Designing an antibody against a Rhodobacterales ABM domain-containing protein

Target, the ABM domain-containing protein: MPLTILNTYALLSTPEAFTAAIEALAARVETEGHPGIRGYRFFVNAGDSTARAVIDYDDAAAWIGHHDIAMPWPEMKALHSVARLTDVVFLGDLTPEIQAWIDTSTLTATIHSGNAPTAGFTR

Starting antibody Fv, with heavy (HC) and light (LC) chains each numbered sequentially: VH: QVQLVQSGAEVKKPGASVKVSCKASGYTFTSHYMHWVRQAPGQGLEWMGEIFLEIGITNYNEKFKSRVTMTRDTSTSTVYMELSSLRSEDTAVYYCAREDDGRGMDLWGQGTTVTVSS VL: DIQMTQSPSSLSASVGDRVTITCRASQGIFNYLAWYQQKPGKAPKLLIYSASSLQTGVPSRFSGSGSGTDFTFTISSLQPEDIATYYCQQYVFGPPTFGQGTKLEIK

Predicted structure:
């Protein structure tokens, strides 16, 4: 079951610091990350000191696998030192397996789930 | 040879500052976090903070955040830790330690003894 | 911050004994736990990372196990050179934190 995640971050430092951190992280995810990541896009808004991510996964196993692989990476630590994850939106199922993973973590972001697919397409 | 070599021992008065250097050699300096960990006589290990060397991002232990500054010079492969407003309880050995790819601190400097006495 | 509690704080054992040290995290850390050996007057040395992975050059009598909150470090047959203080450390959530240490002595 495909899964799209929308993340919102509050910047803890400058937009430039966020950009540098995510350039390093995204490059590594592309070459060494979980193969079930289909899209990995980040956006910074200097005007309100926020950032957003749109991450596309093949399924729940890809979501879990990505975090198991990347969580100890210095690039991931660097991102979290310059931005605080405030909101995570699940477009697709928040599965019991993902919930169990979250329950054993220190995640403090507000989780928004229950978003069922209705209509759309990708080219 | 892969190593971290720290600057020599320091003796300081209360209220002074100390700046300890840690020079890396034998590996790609910028791809790592460098940590600073101190150990007071007879005590355990206390994490002070870290710096991601590629972009200079720092995270400090809240206990030291108002008094510690960590910097790096990528051209000399050197990391610095400066601790200000020294107190007698800051007497300790200060270590730099490399974290390799999130797999713990696999390489340590030899330590720098800082003694704070009146 | 995640608190790491080692047990025991100290122990004495004879050469050849099996030695076990435990480490408990105040919340789940998956397998992101390291074990360090520190001999008097020396810097700590990484022995084990990812709870059970042996660092290059470390003798096979050292091992680690566990995940989540409960971790175990074992020396299968204690040698005289294993006299040291041993520390666990989590490195995944928040600031890295060390256990208080376990001092190991020969009887």
């Amino acid at each position: 079951m495909p899964l799209t995640i929308l993340n919102t971050y509050a910047l803890l430092s400058t937009p430039e610091a966020f950009t540098a951190a995510i350039e390093a992280l995204a490059a590594r995810v592309e070459t060494e990350g979980h193969p079930g990541i289909r899209g990995y896009r980040f956006f910074v808004n200097a005007g309100d000191s926020t950032a957003r991510a749109v991450i596309d996964y093949d399924d729940a196993a890809a979501w879990i696998g990505h975090h198991d692989i990347a969580m100890p990476w210095p690039e991931m630590k660097a991102l979290h030192s310059v931005a605080r994850l405030t909101d995570v939106v699940f477009l697709g199922d928040l599965t019991p397996e993902i919930q169990a993973w979250i329950d054993t973590s220190t995640l403090t972001a507000t989780i928004h789930s229950g978003n069922a697919p209705t209509a759309g397409f990708t080219r | 040879q892969v190593q971290l070599v720290q600057s020599g021992a320091e003796v300081k008065k209360p209220g002074a500052s100390v700046k300890v250097s840690c020079k890396a050699s034998g590996y790609t300096f910028t791809s790592h976090y460098m940590h600073w960990v101190r150990q007071a006589p007879g005590q355990g290990l206390e994490w002070m903070g870290e710096i991601f060397l590629e972009i200079g991002i720092t995270n400090y232990n809240e206990k030291f955040k108002s008094r510690v500054t960590m910097t790096r010079d990528t051209s000399t492969s050197t990391v610095y830790m400066e601790l200000s407003s020294l107190r007698s309880e800051d007497t300790a050995v200060y270590y730099c330690a490399r974290e390799d790819d999130g797999r713990g601190m696999d390489l340590w400097g030899q330590g720098t003894t800082v003694t704070v006495s009146s | 911050d995640i608190q790491m509690t080692q047990s025991p704080s100290s122990l004495s054992a004879s050469v050849g004994d099996r030695v076990t040290i435990t480490c408990r995290a105040s919340q789940g850390i998956f397998n992101y736990l390291a074990w360090y050996q520190q001999k008097p007057g020396k810097a700590p040395k990484l022995l084990i990372y990812s709870a059970s992975s042996l660092q290059t050059g470390v003798p096979s009598r050292f091992s680690g196990s566990g995940s989540g909150t409960d971790f175990t470090f074992t020396i299968s047959s204690l040698q005289p050179e294993d006299i040291a203080t041993y520390y666990c450390q989590q490195y995944v959530f928040g600031p890295p934190t060390f256990g208080q240490g376990t001092k190991l002595e020969i009887k």

All structures and outcomes here are computed predictions, and none has been checked by experiment.

Trial 1. LC Phe30→Leu is predicted to improve binding. The phenylalanine in CDR-L1 lies against target Met71, Trp101 and Thr104, whereas leucine only grazes Thr104, Ser105 and Thr106. LC Tyr32 also loses contact with target Met71. The contacts don't explain the gain, though this spot may suit something less bulky. This design becomes the reference.

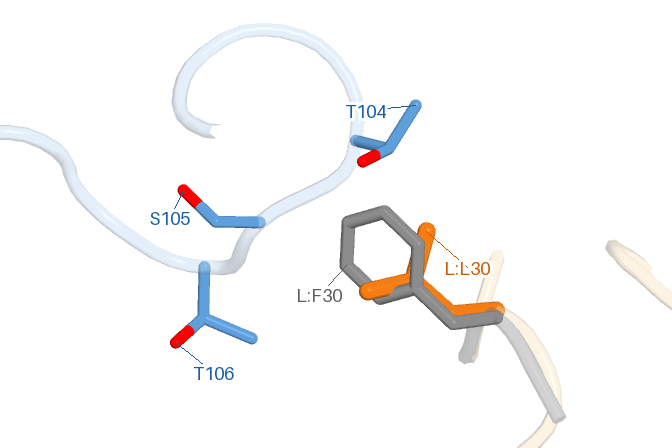
LC Phe30→Leu near target Thr104, Ser105 and Thr106, with the old side chain in gray (laid onto the new pose), the new one in orange and target residues in blue. Only one of the repeated predictions is pictured each time, with dashes for its possible hydrogen bonds; the text goes by what most predictions agree on, which may be fewer bonds.

Trial 2. HC Phe52→Gly scores far below the reference. The CDR-H2 ring rests on target Pro74, Glu75 and Ala78, and without it the model cannot place the antibody reliably. Glycine probably leaves that stretch of helix uncovered, so phenylalanine stays.

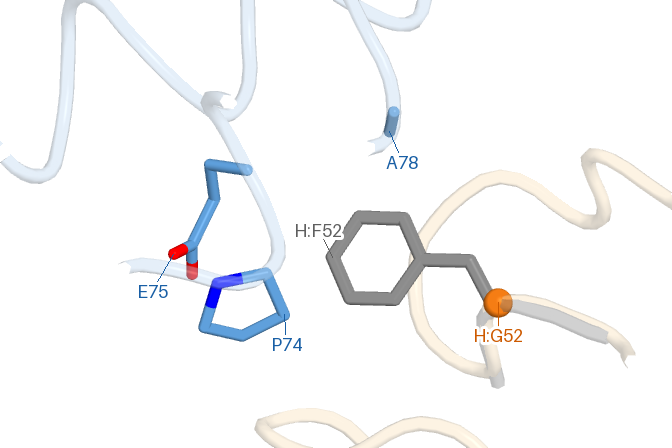
HC Phe52→Gly, laid onto the earlier pose, with target Pro74, Glu75 and Ala78.

Trial 3. With HC Ile55→Val and HC Asp101→Tyr, the antibody is much less likely to bind, by the model. In the reference, Ile55 meets target Ala20 and Ala21, and Asp101 in CDR-H3 forms a salt bridge with target Arg28. The variant has no dependable binding orientation. A shorter hydrophobic side chain, the lost charge or both could be responsible, and neither substitution is kept.

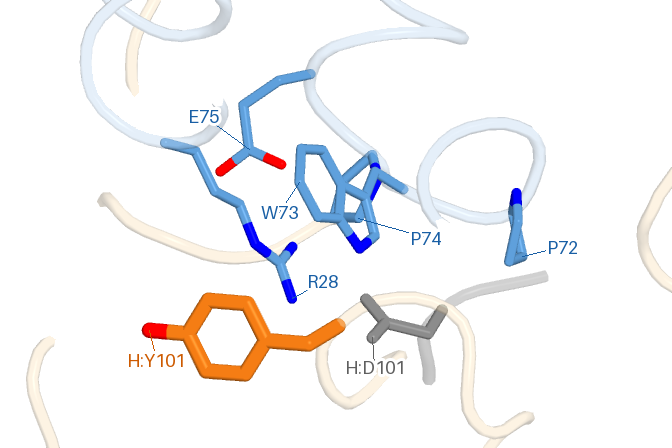
HC Asp101→Tyr with target Arg28, Pro72, Trp73, Pro74 and Glu75.

Trial 4. HC Tyr33→Trp is computed to be favorable. Both CDR-H1 rings lie along target Pro74, Lys77 and Ala78, but the hydrogen bond to the target backbone moves from Ala78 to Pro74. HC Asn59 also gains a hydrogen bond to target Ser81. Tryptophan plausibly suits this helix by combining a broad face with a well-placed NH donor. It joins the reference.

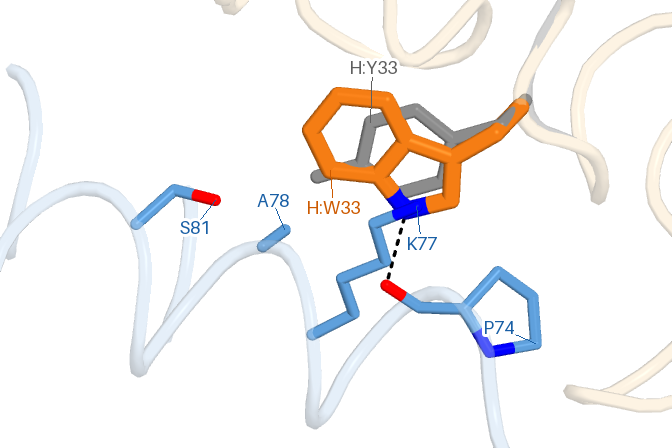
HC Tyr33→Trp with target Pro74, Lys77, Ala78 and Ser81.

Trial 5. LC Phe93→Leu scores about level with the reference. The CDR-L3 ring touches target Thr106, while leucine finds no lasting partner. LC Leu30 settles against target Thr104 and Ser105, perhaps making up the difference. Phe93 is retained.

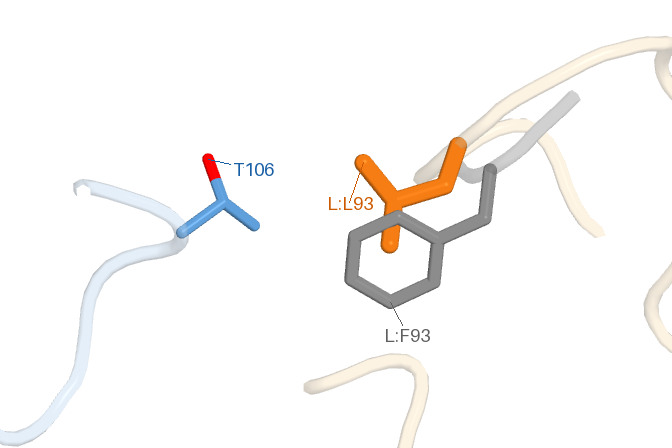
LC Phe93→Leu with target Thr106.

Trial 6. HC Phe52→Gln is predicted to impair binding severely. As with glycine, the model finds no convincing complex. Glutamine has length but is polar and flexible, which suggests that the surface formed by target Pro74, Glu75 and Ala78 needs a flat, nonpolar partner. The reference stands.

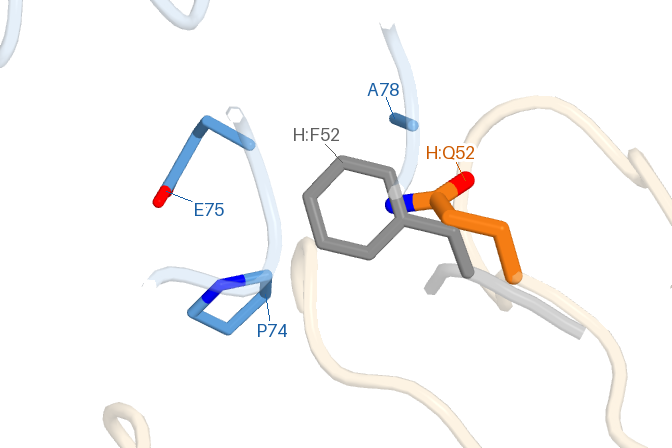
HC Phe52→Gln with target Pro74, Glu75 and Ala78.

Trial 7. HC Trp33→Phe together with HC Gly102→Phe scores below the reference. Phe33 still covers target Pro74, Lys77 and Ala78 but cannot hydrogen bond to Pro74. Phe102 leans on target Pro72, replacing glycine's backbone hydrogen bond to it. The bonds from HC Asn59 to target Ser81 and from HC Asp101 to target Arg28 also disappear. These polar losses may explain the decline, and the pair is dropped.

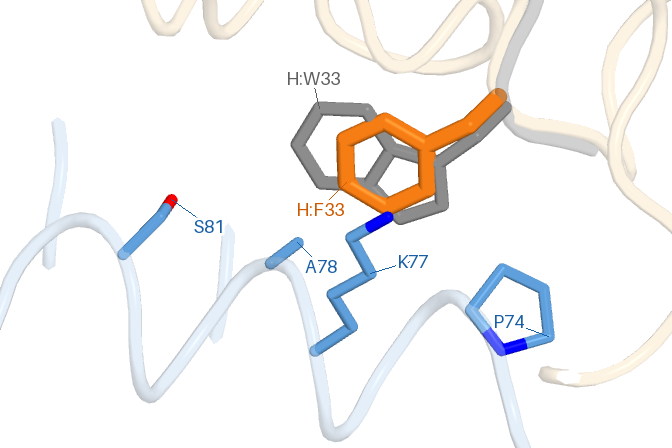
HC Trp33→Phe with target Pro74, Lys77, Ala78 and Ser81.

Trial 8. On its own, HC Trp33→Phe is computed to be strongly unfavorable. The ring keeps the same target neighbors but loses the hydrogen bond to the Pro74 backbone. Both tyrosine and tryptophan offer a donor, so this position seems to need one. Phe102 may have softened the loss in trial 7, though the contacts don't establish how. Trp33 stays.

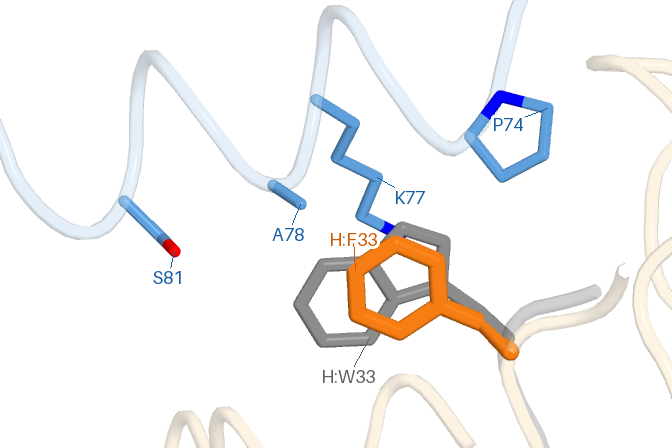
HC Trp33→Phe alone, with target Pro74, Lys77, Ala78 and Ser81.

Trial 9. A design with HC Phe52→Tyr and HC Asp101→Tyr is predicted to bind much more weakly. Tyr52 still covers target Pro74 and Ala78 and adds a hydrogen bond to Glu75. Tyr101 lies against target Arg28 and Pro74, but the salt bridge is gone, as is HC Gly102's backbone bond to target Pro72. Asp101→Tyr also appears in trial 3, making it a suspect, although it is never tested alone. Both substitutions are discarded.

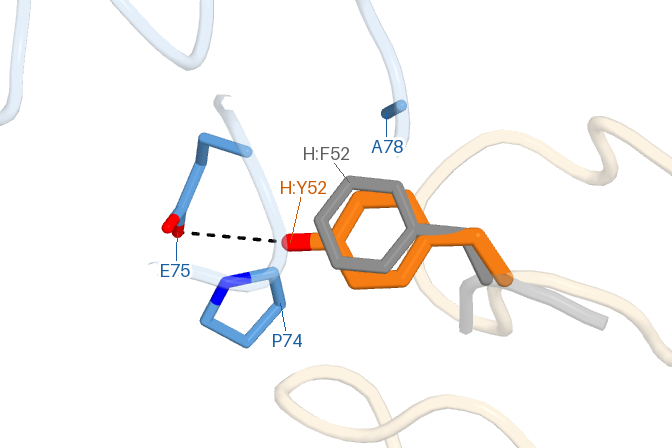
HC Phe52→Tyr with target Pro74, Glu75 and Ala78.

Trial 10. HC Gly102→Ala leaves predicted binding about the same. The backbone hydrogen bond to target Pro72 gives way to nonpolar contact with that residue, and LC Leu30 moves against target Ser105. The exchange appears to be an even one, and glycine is kept.

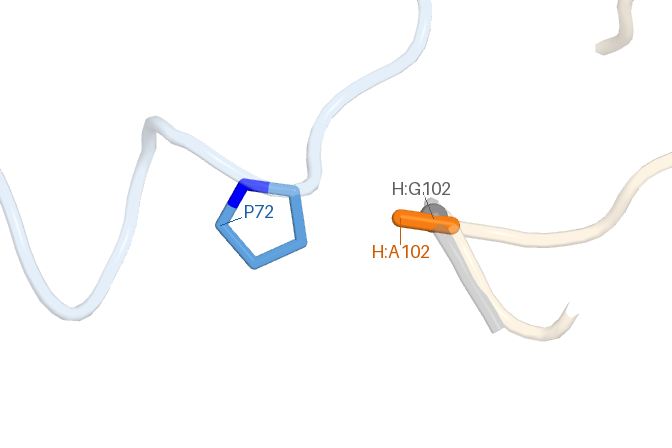
HC Gly102→Ala with target Pro72.

Trial 11. The model sees little difference with LC Leu30→Ile. Both isomers just brush target Thr104, Ser105 and Thr106, so their branching probably matters little at such a distance. Leucine remains.

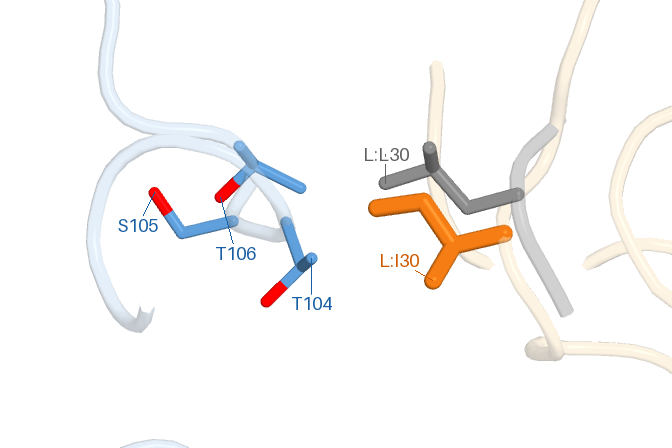
LC Leu30→Ile with target Thr104, Ser105 and Thr106.

Trial 12. LC Tyr32→Ile makes the antibody far less likely to bind, by the model. This CDR-L1 tyrosine contacts target Thr106 in the reference, and Met71 and Pro72 in the starting design. Isoleucine holds no consistent target contact, and HC Phe52 also parts from target Glu75. The ring's reach may help seat the whole antibody, and Tyr32 is retained.

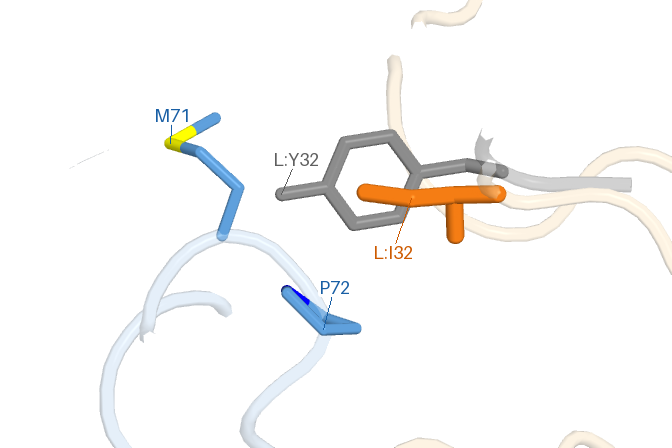
LC Tyr32→Ile with target Met71 and Pro72, the old binder laid onto the new pose.

Trial 13. The combination of HC Ile55→Leu and LC Tyr91→Leu is predicted to bind more tightly. Leu55 covers target Ala20 and Ala21 as isoleucine does, and Leu91 skims target Lys77 where tyrosine has no stable contact. HC Glu50 now nestles against that lysine, and LC Tyr32 against target Met71 and Pro72. Meanwhile, HC Phe52 loses target Glu75, and HC Gly102 loses its bond to target Pro72. The interface may simply seat better, but neither substitution can be credited alone. Both enter the reference.

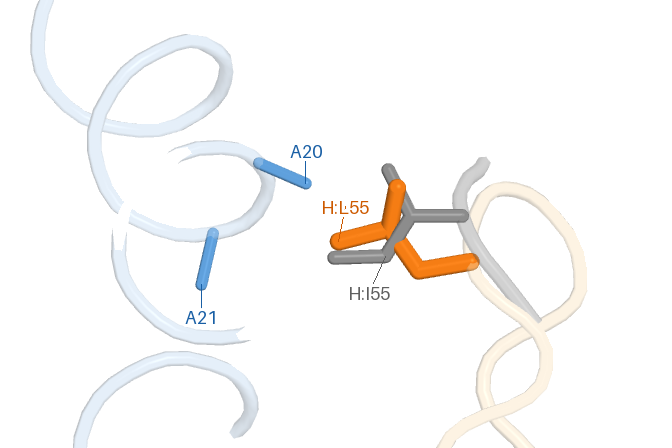
HC Ile55→Leu with target Ala20 and Ala21.

Trial 14. HC Gly102→Ser with LC Val92→Asp is computed to be unfavorable. Glycine only grazes target Pro72, while serine sits against it and hydrogen bonds to its backbone. However, Asp92 gives up valine's contact with that proline, and LC Tyr32 and LC Phe93 both lose target Met71. A charge probably suits this nonpolar patch poorly, though serine may share the blame. Neither is carried forward.

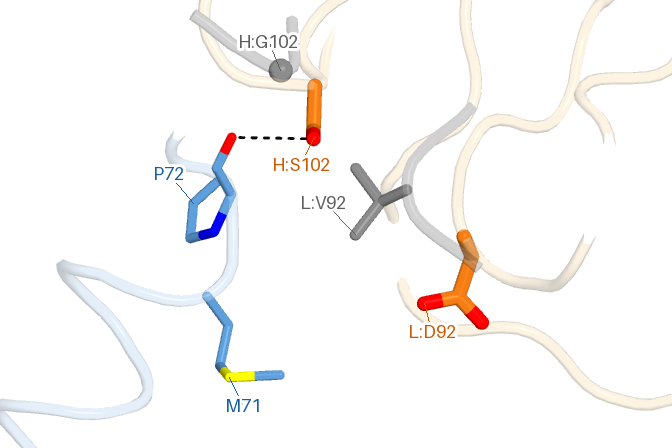
HC Gly102→Ser and LC Val92→Asp with target Met71 and Pro72.

Trial 15. LC Leu30→Ser scores much like the reference. Leucine's faint contacts with target Met71 and Thr104 vanish, while LC Val92 picks up Met71. Position 30 appears to contribute little directly, so the gain in trial 1 may have come from removing the ring. Leucine stays.

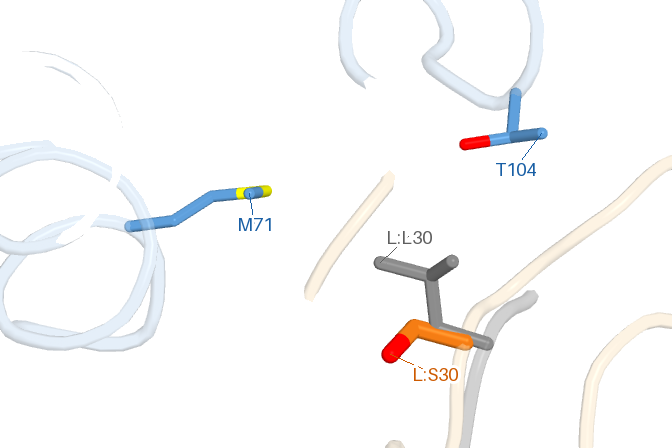
LC Leu30→Ser with target Met71 and Thr104.

Trial 16. HC Gly102→Ser alone is predicted to impair binding. Serine again hydrogen bonds to the backbone of target Pro72, but LC Tyr32 loses target Met71 and Pro72, and HC Glu50 fits less closely against target Lys77. Since alanine is tolerated in an earlier reference, the hydroxyl may be what unsettles these neighbors. This could also account for trial 14 without Asp92. Glycine is kept.

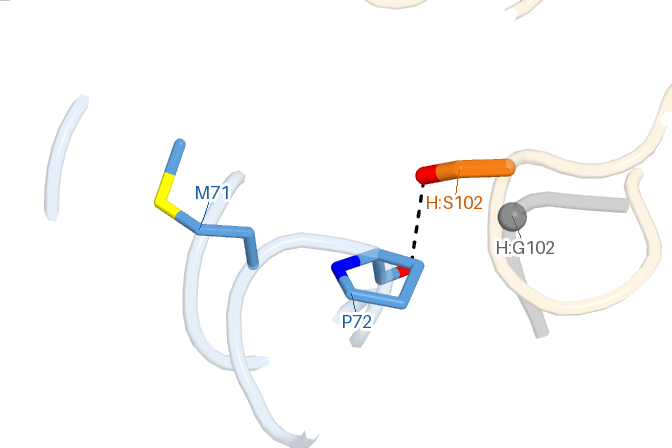
HC Gly102→Ser with target Met71 and Pro72.

Trial 17. HC Ser31→Asp is computed to be roughly neutral. Either CDR-H1 side chain only skims target Pro74, and the new charge finds no partner. The reference is unchanged.

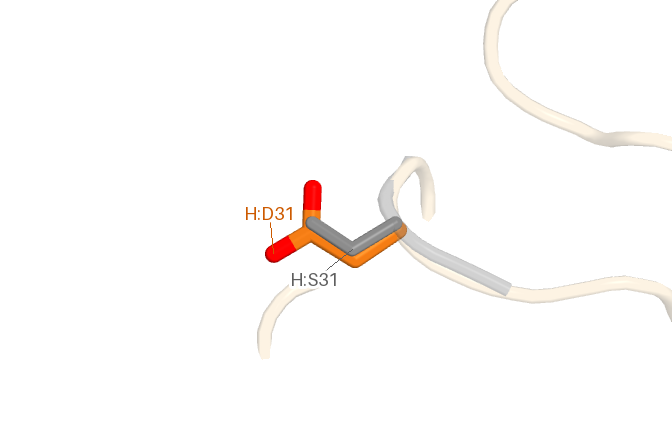
HC Ser31→Asp, with no target residue close enough to be drawn.

The best design comes from trial 13 and carries LC Phe30→Leu, HC Tyr33→Trp, HC Ile55→Leu and LC Tyr91→Leu. It scores far above the start, and the model is confident in its interface.

Final sequence: VH: QVQLVQSGAEVKKPGASVKVSCKASGYTFTSHWMHWVRQAPGQGLEWMGEIFLELGITNYNEKFKSRVTMTRDTSTSTVYMELSSLRSEDTAVYYCAREDDGRGMDLWGQGTTVTVSS VL: DIQMTQSPSSLSASVGDRVTITCRASQGILNYLAWYQQKPGKAPKLLIYSASSLQTGVPSRFSGSGSGTDFTFTISSLQPEDIATYYCQQLVFGPPTFGQGTKLEIK

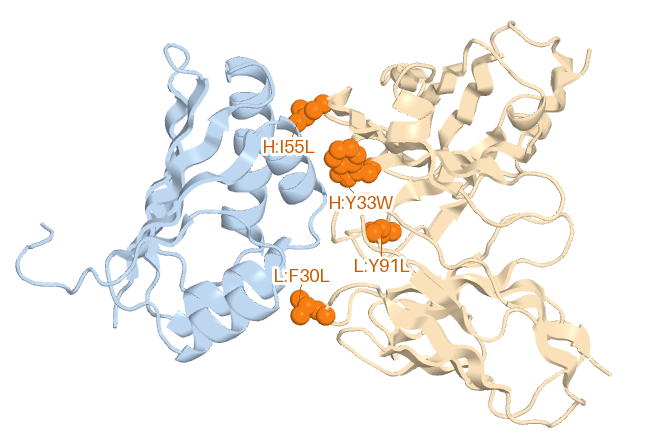
The final complex, with the target in pale blue, the binder in pale orange and side chains that differ from the start as orange spheres.

For this target, the predictions favor aromatic cover over the helix bearing Pro74, Lys77 and Ala78. That means phenylalanine at HC 52 and a ring that can donate a hydrogen bond at HC 33, preferably tryptophan. A third ring, LC Tyr32, meets target Met71 and Pro72, supported by LC Val92 and the more replaceable LC Phe93.

Around this core, the favored design places HC Leu55 on target Ala20 and Ala21, and HC Ile57 on target Ala78 and Val82, with leucine at LC 91. HC Glu50 and Glu99 form salt bridges with target Lys77, HC Asp101 pairs with target Arg28, and HC Asn59 hydrogen bonds to target Ser81. Of these polar residues only Asp101 is varied, and never alone.

The predictions argue against glycine or glutamine at HC 52, phenylalanine at HC 33, isoleucine at LC 32, serine at HC 102 and, less certainly, tyrosine at HC 101. LC 30 accepts leucine, isoleucine or serine but does less well with phenylalanine, and HC 31 takes serine or aspartate alike.